Design review of a nanobody against phosphoheptose isomerase

The target was phosphoheptose isomerase, with the sequence MEGMMYFRNSISQSIAVKQNLLDSPDVMATIAEVADLCLAAYQRGNKIILAGNGGSAADAQHIAAEFVSRFHFDRPGLPSLALTTDTSILTAVGNDYGFDKLFERQLQANGQPGDIFIGITTSGNSANVIKAMNHAREHGITAVGLAGQGGEIQYCSDLCIAVPSTDTARIQESHILIGHMICGYVEKEFFHGH

The starting nanobody, numbered sequentially along its chain like the target, was QVQLQESGGGLVQAGGSLRLSCAASGSTSSIVVMGWYRQAPGKEREFVAGIARTGYTKYADSVKGRFTISRDNDTVYLQMNSLKPEDTAVYYCAARVLNTEGGPTETYYWGQGTQVTVSS

All structures and binding outcomes here were predicted by computer, and none was measured.

The first variant changed the binder's lysine 58 to threonine, threonine 100 to serine and glycine 102 to methionine. Against the starting design, which served as the reference, it was predicted to bind far more weakly. Lys58, in CDR2, had formed a salt bridge with the target's Glu152 and rested against its Tyr155. In CDR3, Thr100 had leaned on the target's Leu37, and Gly102 had only grazed the surface. No reliable pose emerged, so the new contacts were unknown. Threonine lacks lysine's charge and reach, making the salt bridge a plausible loss, though any of the edits could have contributed.

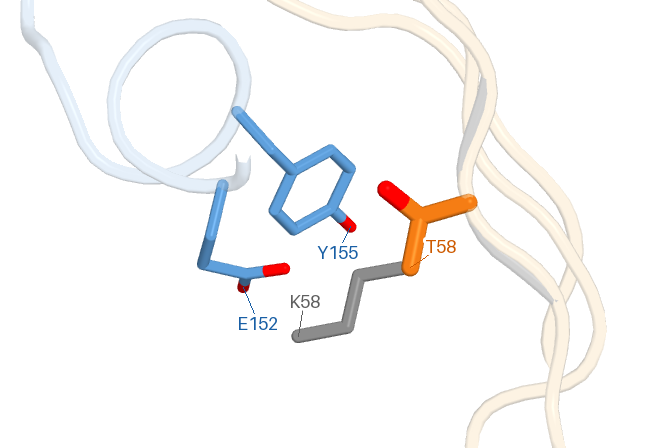
Lysine 58 to threonine near the target's Glu152 and Tyr155, with the variant laid onto the reference pose, the old side chain gray, the new one orange and target residues blue. The close-ups each come from a single predicted structure, whose polar contacts are dashed; the text follows the consensus of the predictions, so the two can differ.

Next came lysine 58 to tyrosine, arginine 96 to isoleucine and leucine 98 to isoleucine, which appeared in the model to impair binding severely. The binder's Arg96, in CDR3, had hydrogen-bonded to the target backbone at Tyr155 and Ser157, while its Leu98 had nestled against the target's Leu37, Asp158 and Leu159. The variant could not be placed with confidence. An isoleucine side chain cannot donate hydrogen bonds and tyrosine cannot make a salt bridge, so the loss of polar anchors in both loops may have been responsible.

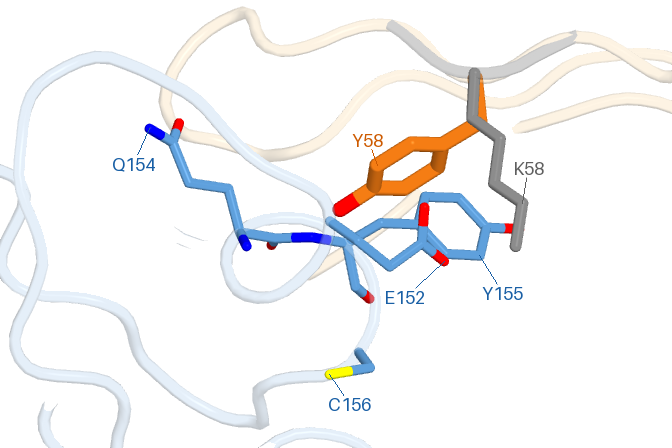
Lysine 58 to tyrosine, overlaid on the reference pose, with the target's Glu152, Gln154, Tyr155 and Cys156.

With arginine 96 to tryptophan, threonine 100 to methionine and glycine 102 to glutamate, predicted binding weakened sharply. The binder's Arg96 had sat close to the like charge of the target's Arg137, yet removing that repulsion brought no visible benefit, and the pose became uncertain. A rigid indole probably could not reproduce arginine's backbone hydrogen bonds. Replacing Gly102 may also have restricted CDR3.

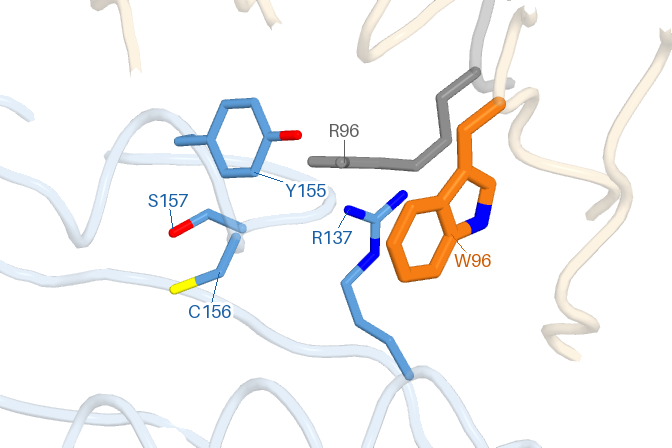
Arginine 96 to tryptophan among the target's Arg137, Tyr155, Cys156 and Ser157.

Grafting arginine 53 to glycine, threonine 100 to leucine and glutamate 106 to alanine onto the reference greatly loosened its modeled grip. The binder's Arg53, in CDR2, had paired with the target's Glu33, and its Glu106, in CDR3, with the target's Arg137. Both salt bridges were removed at once, which may explain why no dependable pose was found. The effect of Leu100 could not be separated from those losses.

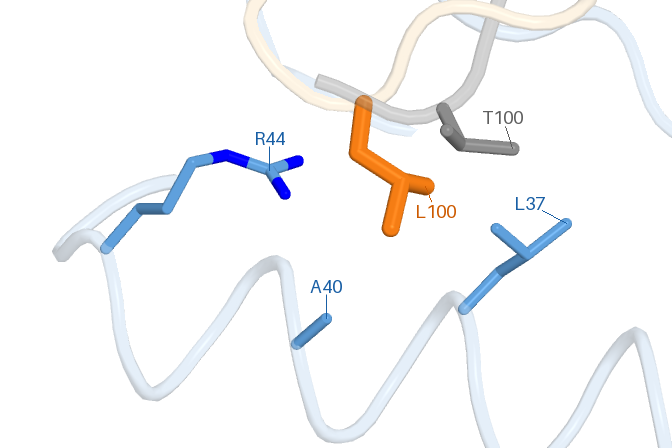
Threonine 100 to leucine beside the target's Leu37, Ala40 and Arg44.

Per the model, threonine 105 to lysine with glutamate 106 to tyrosine probably impaired recognition of the target heavily. The binder's Thr105 had only brushed the target's Arg137, Glu138 and Gly140, whereas Glu106 had held Arg137 through both side chain and backbone. Again the pose was unresolved. Adding a positive charge and a bulky ring near a target arginine, while removing its acidic partner, may have been too much for this stretch of CDR3.

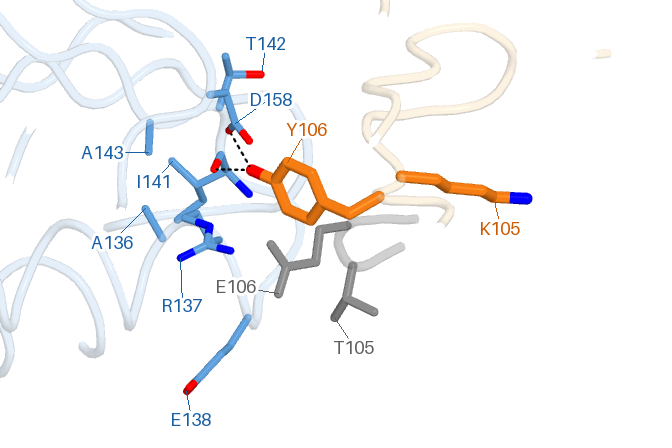
Glutamate 106 to tyrosine and threonine 105 to lysine, with target residues including Arg137, Glu138 and Asp158.

Set against the reference, the variant with alanine 52 to valine, threonine 100 to glutamine and glycine 103 to threonine was expected to bind much more weakly. The binder's Ala52 had lain at the fringe of the target's Gln154 and Tyr155, and its Gly103 near the target's Gly140. Such light contacts did not explain the loss of a credible pose. Branched side chains may have crowded these spots, or glutamine may have suited the target's Leu37 poorly.

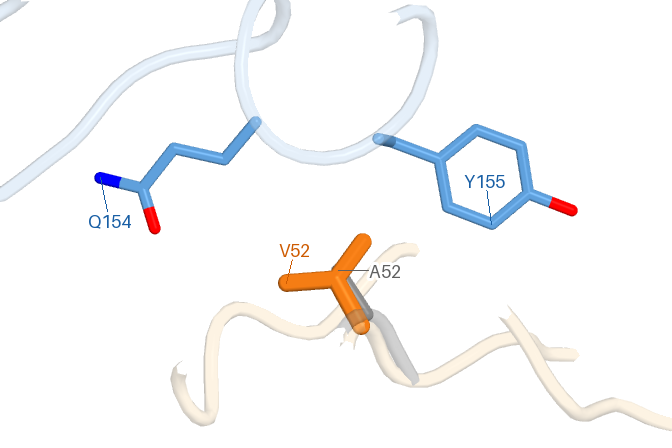
Alanine 52 to valine, superposed on the reference pose, next to the target's Gln154 and Tyr155.

The following variant combined valine 32 to alanine, threonine 105 to isoleucine and glutamate 106 to serine, and in the model it appeared to enhance binding. The binder's Ala32, in CDR1, still touched the target's Asp158, and Ile105 made no lasting contact. Ser106 gave up glutamate's hold on the target's Arg137 and hydrogen-bonded to Asp158 instead. Elsewhere, the binder's Leu98 met the target's Thr142 and its Pro104 met Arg44, while Thr100 drew away from Leu37. A small neutral hydroxyl may suit a position near both an acid and a base, although no edit was tested alone. The salt bridge was evidently dispensable in this combination. All three edits were kept, and this variant became the reference.

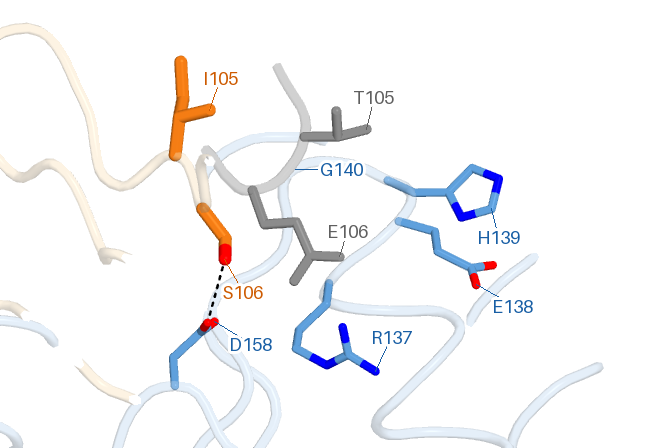
Glutamate 106 to serine and threonine 105 to isoleucine, with target residues including Arg137, Gly140 and Asp158.

With valine 33 to asparagine and threonine 100 to leucine, predicted binding fell steeply. The binder's Asn33, in CDR1, kept valine's contact with the target's Tyr155 and added a hydrogen bond to its backbone, while Leu100 reached the target's Leu37. The binder's Arg96 gained a salt bridge to the target's Asp158, its Ala52 closed on Tyr155, and its Leu98 moved from Thr142 to Leu159. These mostly favorable-looking contacts did not account for the drop.

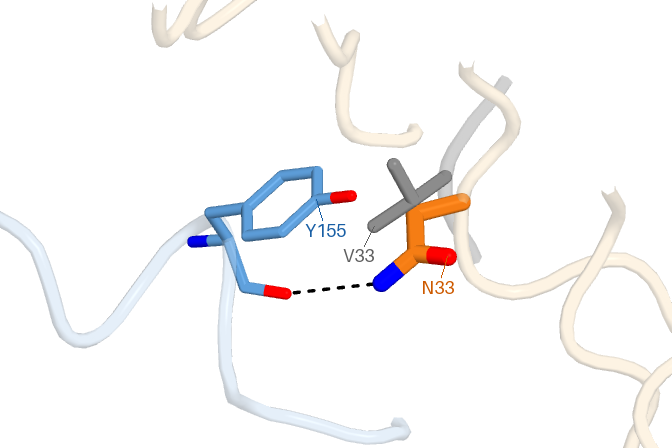
Valine 33 to asparagine at the target's Tyr155.

Adding serine 30 to arginine and valine 33 to asparagine to the reference loosened its predicted grip. The binder's Ser30, in CDR1, had made no regular contact, whereas Arg30 formed a salt bridge with the target's Glu33. Asn33 again bonded to the backbone of the target's Tyr155, and the binder's Arg96 again paired with Asp158. Asparagine was common to this variant and the previous one, suggesting that a polar amide beside the tyrosine ring might cost more than its hydrogen bond returned.

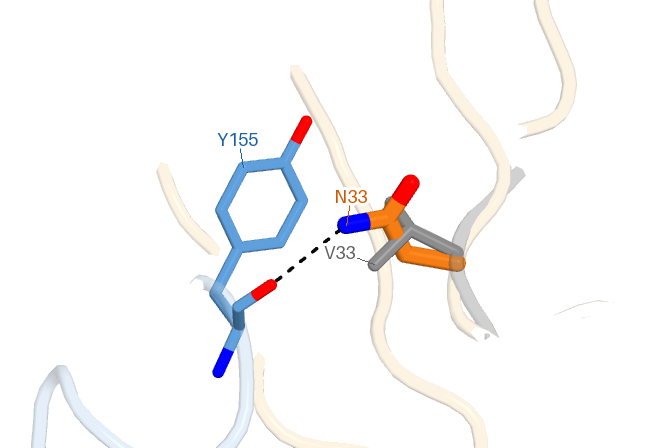
Valine 33 to asparagine, alongside the target's Tyr155.

According to the model, serine 30 to arginine, valine 33 to asparagine and threonine 100 to leucine together probably left recognition about intact. The binder's Arg30 paired with the target's Glu33 and Asn33 behaved as before. Leu100 only skimmed the target's Leu37, and the backbone of Pro104 bonded to the target's Thr142. Since this variant fared better than either of the preceding pairs, Arg30 and Leu100 each seemed to help when the other edits were present. The reference stayed unchanged.

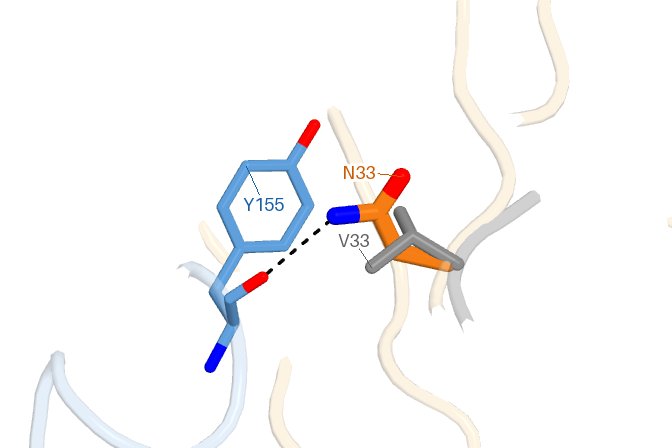
The target's Tyr155 with the binder edit valine 33 to asparagine.

Compared with the reference, the variant carrying serine 30 to arginine, threonine 100 to leucine and proline 104 to glycine was predicted to bind about equally. The binder's Arg30 found no steady partner, Leu100 settled against the target's Leu37, and Leu98 shifted from Thr142 to Leu159. Gly104 lost the contact that proline had made with the target's Arg44. A gain at one point of CDR3 may have offset a loss at another.

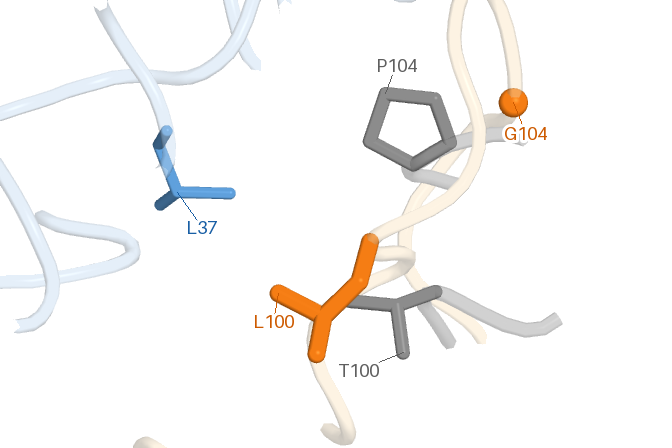
Proline 104 to glycine and threonine 100 to leucine with the target's Leu37, the old binder laid onto the new pose.

Modeled on their own, serine 30 to arginine and threonine 100 to leucine appeared to strengthen binding. The binder's Leu100 pressed against the target's Leu37, a natural pairing of hydrophobic side chains that threonine had scarcely managed in the reference. The binder's Arg96 also gained contact with the target's Cys156, and its Ser106 with Arg137. Arg30 had no consistent contact, so its part was unexplained. The previous two variants differed from this one only by Asn33 or Gly104, implying that Val33 and Pro104 were each preferable in this setting. Both edits were carried forward into a new reference.

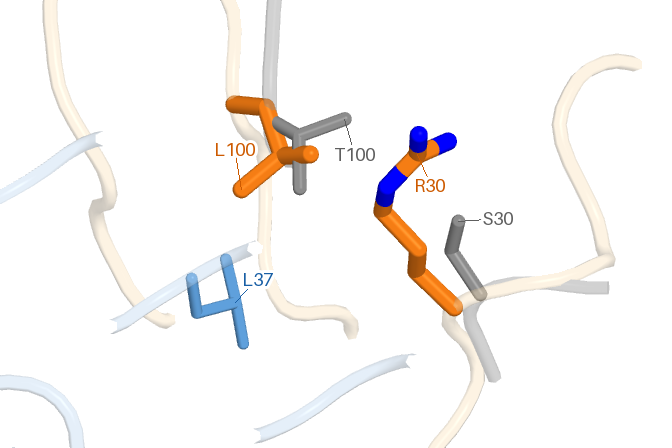
Threonine 100 to leucine and serine 30 to arginine, shown with the target's Leu37.

With valine 33 to asparagine, glutamate 101 to serine and proline 104 to glycine, computed binding weakened. The binder's position 101, in CDR3, stayed clear of the target with either side chain. Gly104 traded contact with the target's Arg44 for a backbone hydrogen bond to Thr142, and Ile105 reached Gly140. As Asn33 bonded to the backbone of the target's Tyr155, the binder's Arg96 lost its own bond there, left Cys156 and paired with Asp158. Ser106 also slipped off the target's Arg137. Asparagine may have been competing with Arg96 for the same stretch of backbone.

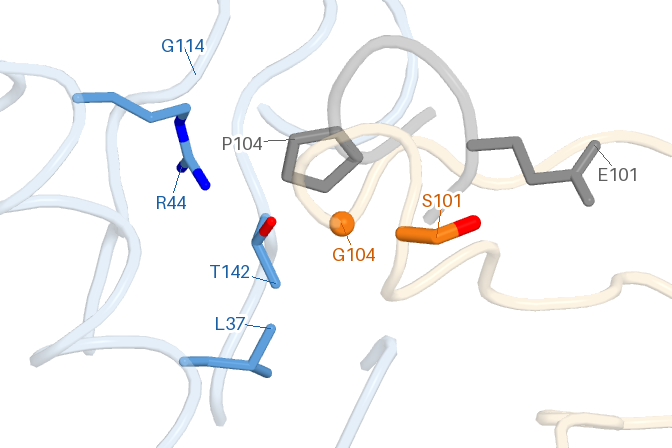
Proline 104 to glycine and glutamate 101 to serine, with the target's Leu37, Arg44, Gly114 and Thr142.

Introducing threonine 54 to leucine, arginine 96 to aspartate and leucine 100 to isoleucine drastically loosened the reference's predicted grip. The binder's Thr54, in CDR2, had hydrogen-bonded to the target's Gln154, which a leucine side chain cannot do. Asp96 might have attracted the target's Arg137, but it could not donate arginine's hydrogen bonds and would have put a negative charge near Asp158. With no trustworthy pose, these remained inferences, and the effect of Ile100 was unknown.

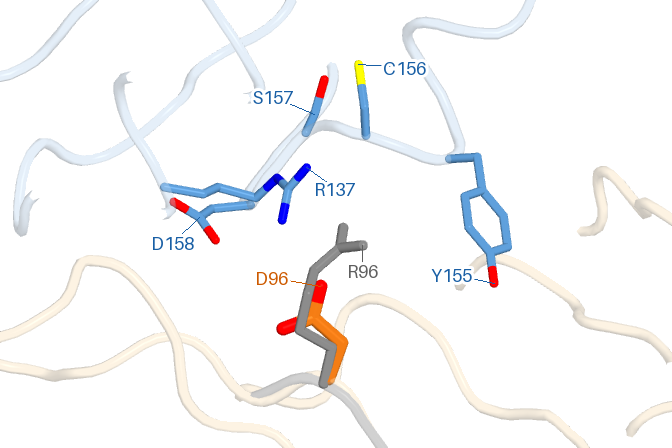
Arginine 96 to aspartate, placed on the reference pose, with the target's Arg137, Tyr155, Cys156, Ser157 and Asp158.

By the model's account, valine 33 to asparagine with glutamate 101 to serine probably impaired recognition severely. The binder's Asn33 made its usual bond to the target's Tyr155, Ser101 stayed out of contact, and Arg96 again paired with Asp158. Contacts were lost between the binder's Arg96 and the target's Cys156, Pro104 and Arg44, and Ser106 and Arg137. The same edits had cost less alongside Gly104, perhaps because a more flexible loop could adjust, so proline's advantage depended on context.

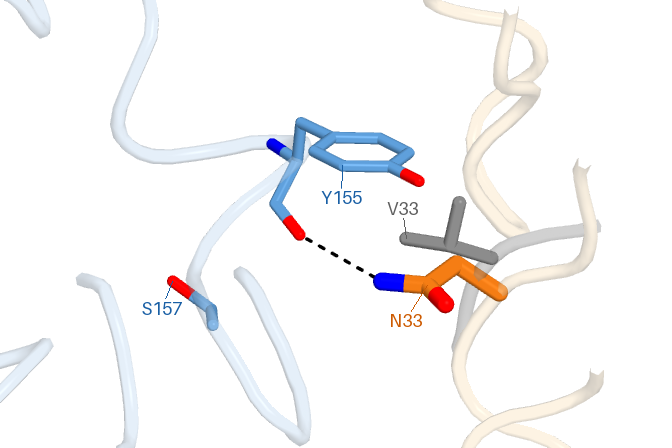
Valine 33 to asparagine near the target's Tyr155 and Ser157.

The best design overall carried serine 30 to arginine, valine 32 to alanine, threonine 100 to leucine, threonine 105 to isoleucine and glutamate 106 to serine. It was predicted to bind better than the start, with moderate confidence in the interface, and its sequence was QVQLQESGGGLVQAGGSLRLSCAASGSTSRIAVMGWYRQAPGKEREFVAGIARTGYTKYADSVKGRFTISRDNDTVYLQMNSLKPEDTAVYYCAARVLNLEGGPISTYYWGQGTQVTVSS

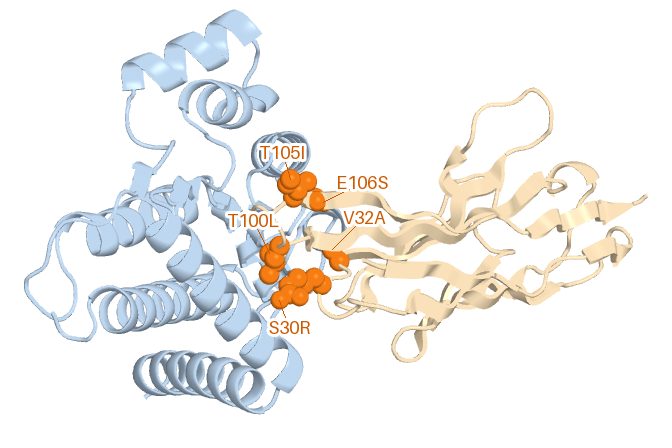
The whole final complex, with the target pale blue, the binder pale orange and the side chains that differ from the start as orange spheres.

The predictions favored a binder built around the target's Tyr155, surrounding it with Val33, the framework's Phe47, Tyr56 and Lys58. They favored positive side chains at binder positions 53 and 58 for the target's Glu33 and Glu152, a hydroxyl at 54 for Gln154, and arginine at 96 for the backbone of Tyr155 and Ser157. Every variant that replaced one of those polar anchors lost its pose, though always with other edits present, and Phe47 and Tyr56 were never varied.

Toward the target's Asp158, the predictions favored Ala32, Leu98 and a small hydrogen-bonding serine at 106. They also favored leucine at 100 against the target's Leu37, accompanied by Arg30, and proline at 104 against Arg44 when Val33 was retained. They disfavored asparagine at 33 despite its extra hydrogen bond and, less certainly, larger residues in place of the binder's Ala52, Gly102 and Gly103.